An arginine near the C-terminus stood out in the site targeted on this bacteriocin immunity protein from Betaproteobacteria. The starting antibody Fv met it with both chains, through hydrogen bonds, aromatic packing and a salt bridge.

Target sequence: MKSLTTEQKQELVDIINDEYGNALDFDDFTNALLGLLEDVPGFETAQEGTINKLTQQLWRKYHD

Starting Fv: VH: EVQLVQSGAEVKKPGESLKISCKGSGYSFKNYLIGWVRQMPGKGLEWMGMIYPGRSTTYYSEKFKVQVTISADKSISTAYLQWSSLKASDTAMYYCARADVLYSSGMFYWGQGTLVTVSS VL: DIVMTQTPLSLSVTPGQPASISCRSSQSLLDDDGYNYLHWYLQKPGQSPQLLIYEASNRFSGVPDRFSGSGSGTDFTLKISRVEAEDVGVYYCMQTLETSQTFGQGTKVEIK

All structures and binding changes described here were predicted by computation, not observed in experiments. The prefixes H: and L: mark the binder's heavy and light chains, and target residues have no prefix. Numbering runs sequentially along each chain.

## Trial 1

The first variant of the starting design was H:Gly54Ala + H:Ser105Trp. The glycine, in CDR-H2, grazed Asp27, and the serine, in CDR-H3, hydrogen-bonded to Gln56.

Predicted binding was about the same, so the start remained the best design so far. The alanine rested on Asp27 and the tryptophan on Ile51 and Gln56. Hydrogen bonds formed elsewhere to Gln56 and Gln57, but losses, including the salt bridge from H:Lys30 to Asp25, may have offset them.

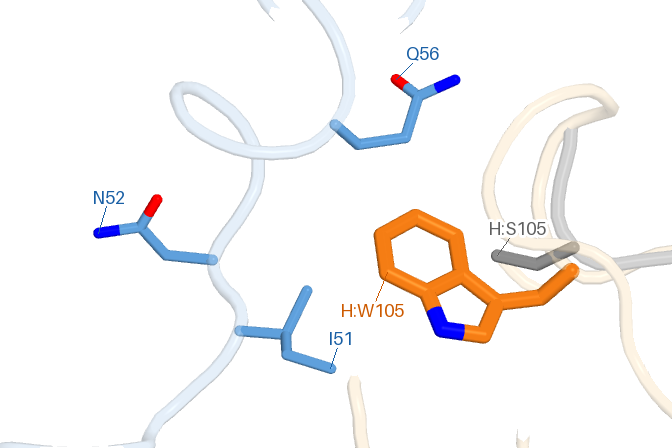
H:Ser105Trp beside Ile51, Asn52 and Gln56, with the old side chain gray, the new one orange and target residues blue. Dashes in these pictures mark polar contacts in a single prediction; the text goes by what most predictions agree on, which may be fewer bonds.

## Trial 2

H:Gly54Glu + H:Arg55Phe changed the glycine near Asp27 and its neighbor, an arginine that hydrogen-bonded to Asn31 and lay against Leu34.

Predicted affinity fell, and the variant could not be placed reliably on the target. Glutamate may have been repelled by Asp27, while phenylalanine could not supply the arginine's hydrogen bond.

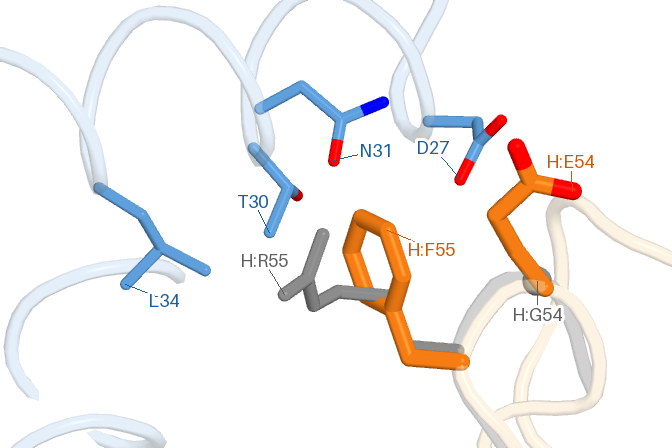
H:Gly54Glu + H:Arg55Phe overlaid on the earlier pose, near Asp27, Asn31 and Leu34.

## Trial 3

In H:Tyr52Lys + L:Glu98Ala, the outgoing CDR-H2 tyrosine had packed against Phe26 and hydrogen-bonded to Asp27. The CDR-L3 glutamate had only brushed Lys53.

Computed binding went down, with no dependable structure for the complex. Although lysine complements an aspartate in charge, it was probably a poor substitute for a ring against Phe26. The alanine's share was not isolated.

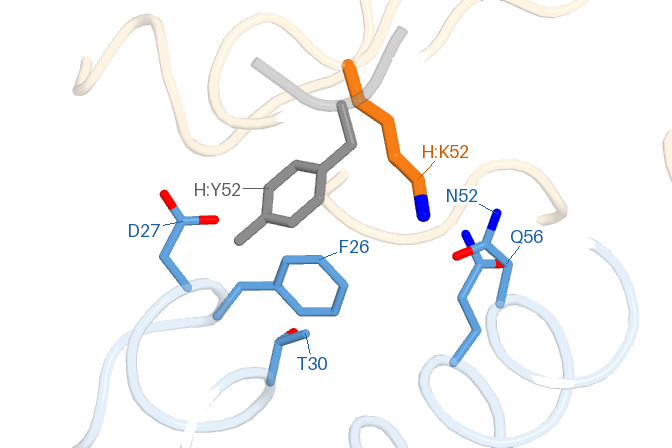
H:Tyr52Lys with Phe26, Asp27 and Thr30.

## Trial 4

H:Asn31Tyr + L:Thr99Trp put aromatic residues at two polar positions. The CDR-H1 asparagine sat against Asp25 and Phe26, hydrogen-bonding to Asp25 and the backbone of Phe26 and Asp27. The CDR-L3 threonine bonded to Asn52 and the Gly49 backbone.

Predicted binding was weaker and the pose uncertain. Short polar side chains can reach a backbone at close range, and either ring may have been too bulky for that role.

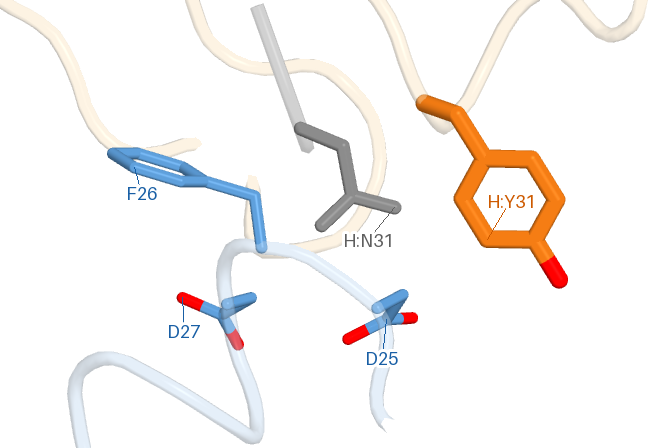
H:Asn31Tyr beside Asp25, Phe26 and Asp27.

## Trial 5

H:Tyr103Leu + L:Tyr37Phe replaced tyrosines in CDR-H3 and CDR-L1 that made only glancing contact with Arg60 and Gln57, respectively.

The pair lowered predicted affinity and left no clear binding mode. The original contacts were too slight to explain this result.

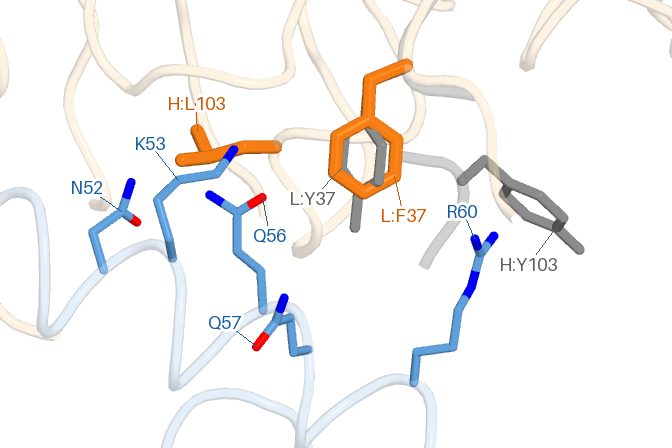
H:Tyr103Leu + L:Tyr37Phe superimposed on the earlier pose, near Lys53, Gln56, Gln57 and Arg60.

## Trial 6

H:Asn31His + H:Ser105Arg exchanged the asparagine that held the stretch from Asp25 to Asp27 and the serine bonded to Gln56.

Computed binding went down, and new contacts could not be assigned. Histidine may have failed to reproduce the amide's hydrogen-bond geometry, or arginine may have been unwelcome beside a helix bearing Lys53 and Arg60.

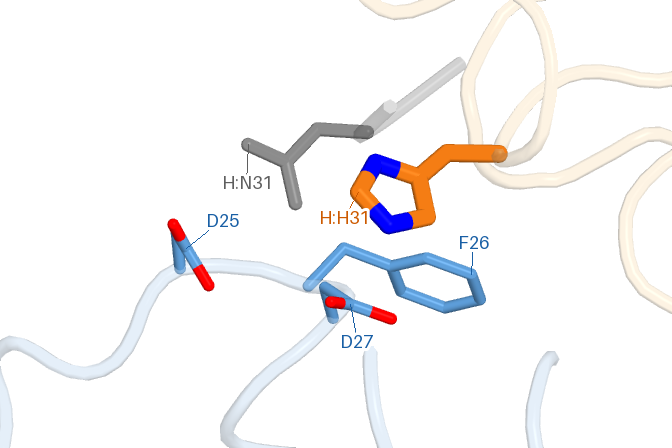
H:Asn31His with Asp25, Phe26 and Asp27.

## Trial 7

The single replacement L:Asp32Gly was made in CDR-L1, where the aspartate formed a salt bridge with Lys9.

Predicted affinity fell, and no trustworthy pose emerged. The charge pair probably mattered, although glycine could also have loosened the loop.

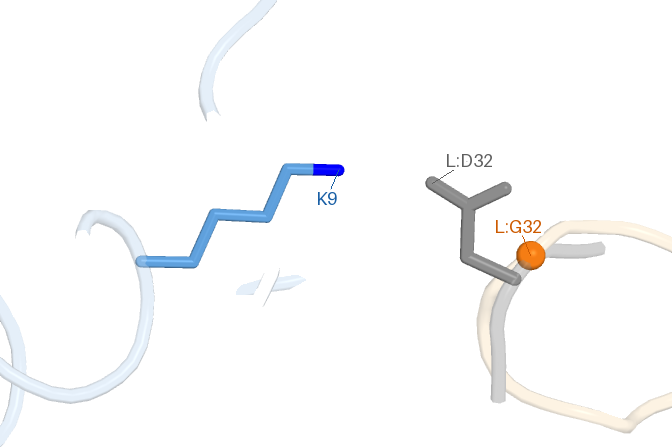
L:Asp32Gly opposite Lys9.

## Trial 8

H:Tyr52Asn + L:Tyr35Ala shortened two tyrosines. The first contacted Phe26 and Asp27, and the second, in CDR-L1, lay against Arg60.

The variant had weaker predicted binding and an unresolved pose. Neither small residue offers a broad, flat face to a phenyl or guanidinium group, so lost packing at either position was a plausible cause.

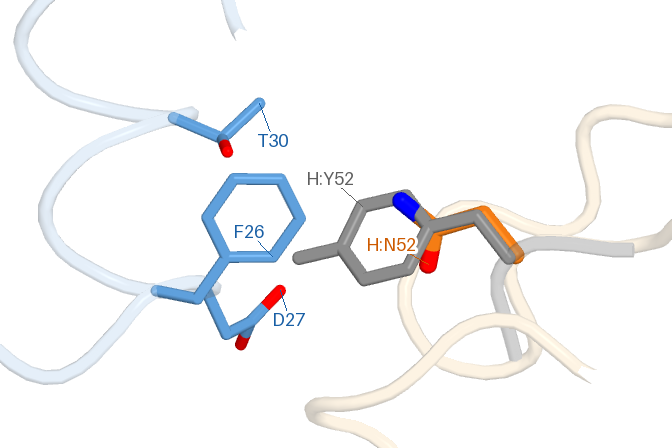
H:Tyr52Asn placed on the earlier pose, with Phe26, Asp27 and Thr30.

## Trial 9

H:Ser105Arg + L:Asp33Lys replaced the serine at Gln56 and a CDR-L1 aspartate that formed a salt bridge with Lys61.

Computed binding went down, without a reliable model of the complex. Both replacements brought positive charge toward a helix rich in basic residues, which suggested repulsion.

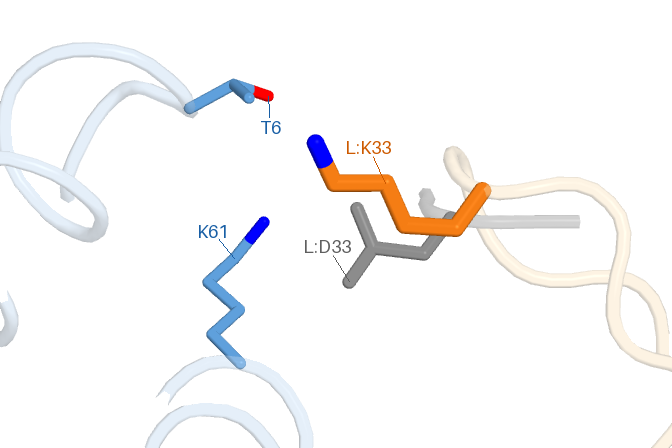
L:Asp33Lys overlaid on the earlier pose, near Thr6 and Lys61.

## Trial 10

Next came H:Tyr59Ser + H:Ser104Ala. The CDR-H2 tyrosine rested on Glu48 and Asn52, and the CDR-H3 serine hydrogen-bonded to Arg60.

Predicted binding was weaker, and the Fv's placement was doubtful. Removing the ring's packing surface, the serine's hydroxyl or both could have been responsible.

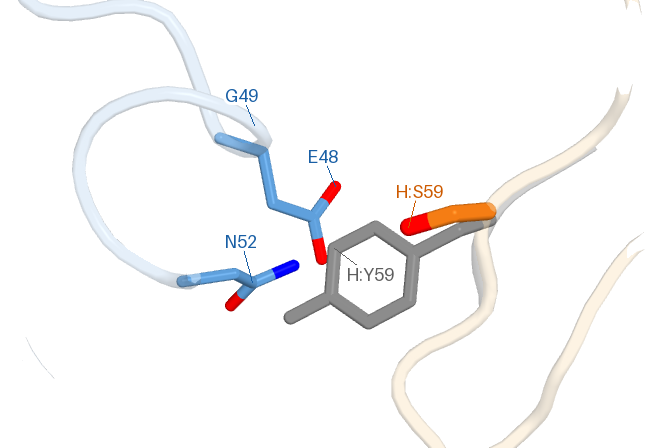
H:Tyr59Ser beside Glu48, Gly49 and Asn52.

## Trial 11

H:Ser104Glu alone put an acidic side chain where serine had hydrogen-bonded to Arg60.

Predicted affinity fell, with no convincing pose. Arg60 already had a salt bridge to L:Glu55, and a second glutamate may have lacked room or come too near the first. An opposite charge nearby does not guarantee a useful pairing.

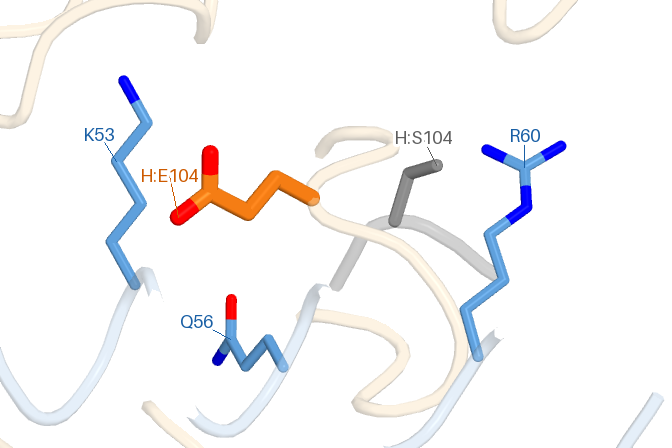
H:Ser104Glu with Lys53, Gln56 and Arg60.

## Trial 12

H:Val101Pro + H:Ser105Trp altered CDR-H3 at the valine lying among Phe26, Gln56 and Trp59 and at the serine bonded to Gln56.

Predicted affinity rose sharply, and this variant became the best design so far. Proline kept the packing on Phe26 and Trp59, its backbone bonded to Gln56, and tryptophan covered Asn52 and Gln56. H:Tyr59 gained a hydrogen bond to Asn52, as did L:Asp31 and L:Asp32 to Gln57, while those from L:Thr99 and the H:Leu102 backbone were lost.

The same tryptophan had brought no net gain alongside H:Gly54Ala. Proline may therefore have stiffened the loop in a suitable shape, alone or in concert with the tryptophan, but it was never tested separately.

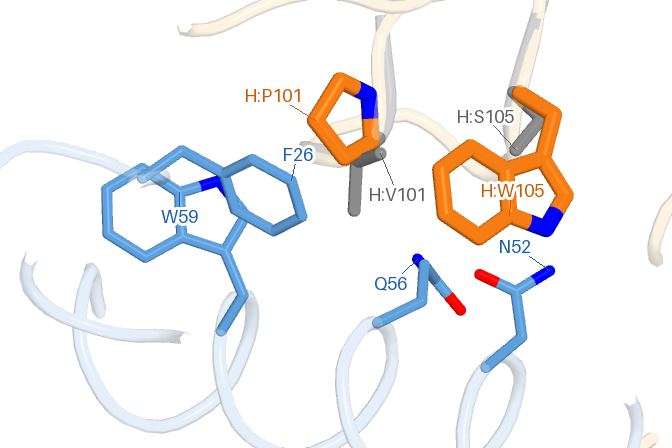
H:Val101Pro + H:Ser105Trp with Phe26, Asn52, Gln56 and Trp59.

## Trial 13

On that background, L:Asp33Leu exchanged the salt-bridge partner of Lys61 for a hydrophobic residue of similar shape.

Predicted binding was stronger, and the leucine was carried forward. It packed against Gln57 and Lys61, and the H:Leu102 backbone regained its hydrogen bond to Arg60. Lysine and glutamine have nonpolar stems, and covering them may have been worth more than a charge pair competing with water.

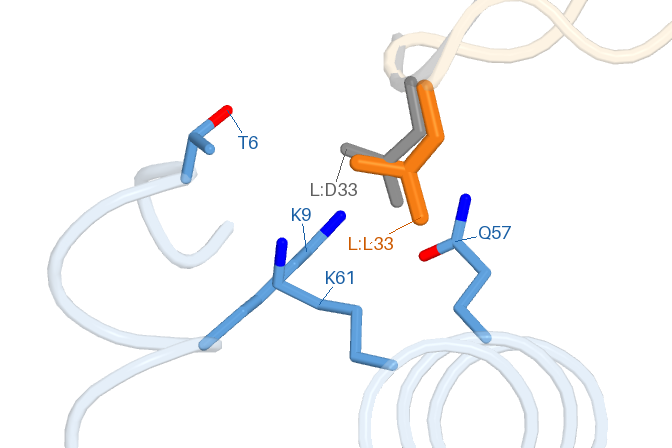
L:Asp33Leu among Thr6, Lys9, Gln57 and Lys61.

## Trial 14

H:Asn31Arg + L:Tyr35Asp introduced charges in place of the asparagine at Asp25, Phe26 and Asp27 and the tyrosine against Arg60.

Computed binding went down steeply, no credible pose remained, and neither replacement was kept. Each new charge was opposite to that of its target neighbors, yet this apparently could not make up for the asparagine's hydrogen bonds, the tyrosine's packing or both.

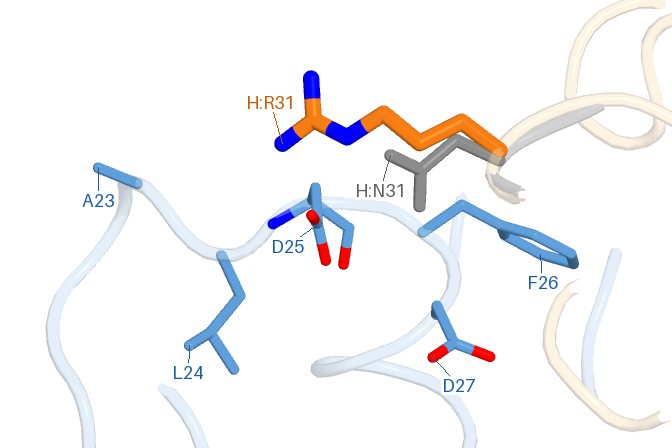
H:Asn31Arg superimposed on the earlier pose, near Asp25, Phe26 and Asp27.

## Trial 15

H:Gly106Thr + L:Leu33Glu changed a CDR-H3 glycine with no persistent target contact and the leucine lying on Gln57 and Lys61.

Predicted affinity fell, so the best design so far stood. Glutamate formed salt bridges with Lys9 and Lys61 and a hydrogen bond to Thr6. Threonine found no lasting partner, and H:Tyr52 lost packing against Asp27. The charge pairs may not have repaid the cost of shedding water, though threonine could also have strained its loop.

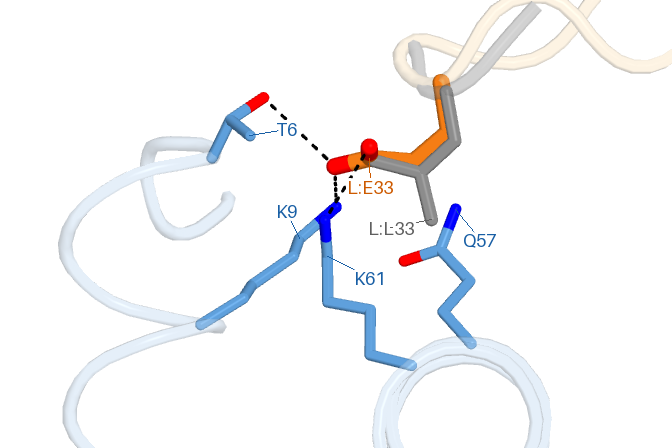
L:Leu33Glu among Thr6, Lys9, Gln57 and Lys61.

## Trial 16

H:Leu33Tyr + L:Leu97Phe enlarged leucines in CDR-H1 and CDR-L3 that scarcely reached Phe26 and Lys53, respectively.

Computed binding went up, and both replacements were kept. Tyrosine packed against Phe26 and Asn52 and hydrogen-bonded to the latter, while the phenylalanine's backbone bonded to Lys53. H:Trp105 and L:Tyr37 also settled against Lys53, although H:Tyr52 lost packing on Asp27 and Thr30. The larger residues probably filled spare room, but their contributions were not separated.

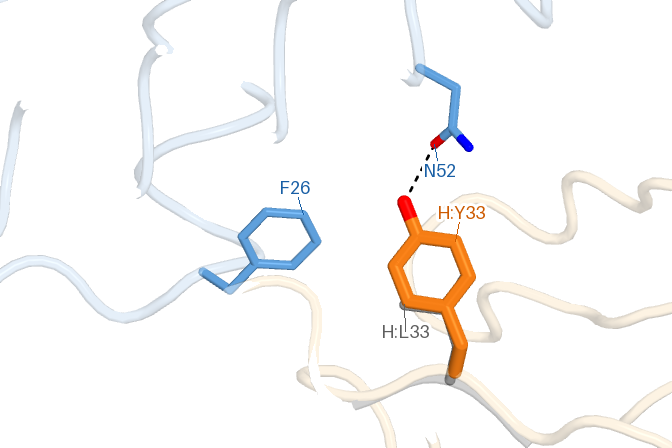
H:Leu33Tyr beside Phe26 and Asn52.

## What the predictions favored

The best design overall carried H:Leu33Tyr + H:Val101Pro + H:Ser105Trp + L:Asp33Leu + L:Leu97Phe. Its interface was modelled with confidence, and its predicted binding was far stronger than that of the start.

Final Fv: VH: EVQLVQSGAEVKKPGESLKISCKGSGYSFKNYYIGWVRQMPGKGLEWMGMIYPGRSTTYYSEKFKVQVTISADKSISTAYLQWSSLKASDTAMYYCARADPLYSWGMFYWGQGTLVTVSS VL: DIVMTQTPLSLSVTPGQPASISCRSSQSLLDDLGYNYLHWYLQKPGQSPQLLIYEASNRFSGVPDRFSGSGSGTDFTLKISRVEAEDVGVYYCMQTFETSQTFGQGTKVEIK

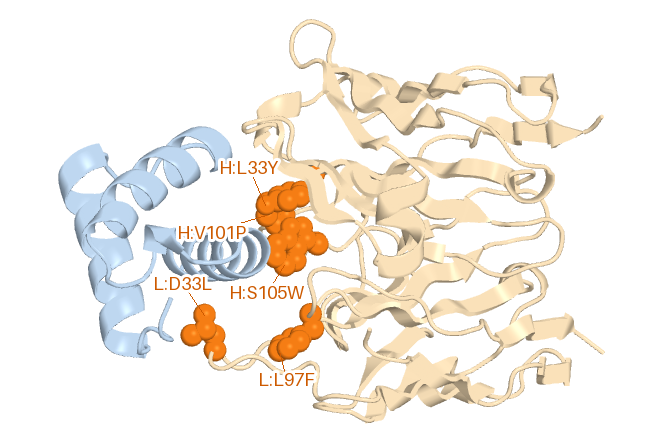
The final complex, with the target pale blue, the binder pale orange and side chains that differ from the start as orange spheres.

The predictions favored rings over the center of the site: proline at H:101 against Phe26 and Trp59, tyrosines at H:33, H:52 and H:59 around Phe26 and Asn52, and tryptophan at H:105 across Asn52, Lys53 and Gln56, with phenylalanine nearby at L:97. Most of this evidence came from paired replacements. A single replacement showed the preference at L:33, where leucine suited Gln57 and Lys61 better than aspartate.

The favored designs also retained specific polar partners: asparagine at H:31 for Asp25 and the adjoining backbone, arginine at H:55 for the target's Asn31, and aspartate at L:32 for Lys9. They enclosed Arg60 with a small hydroxyl at H:104, a tyrosine at L:35 and a glutamate at L:55.

The predictions argued against shrinking the interface tyrosines, enlarging H:Asn31, directing more positive charge at the basic helix, or giving up a close-fitting side chain merely to place opposite charges together.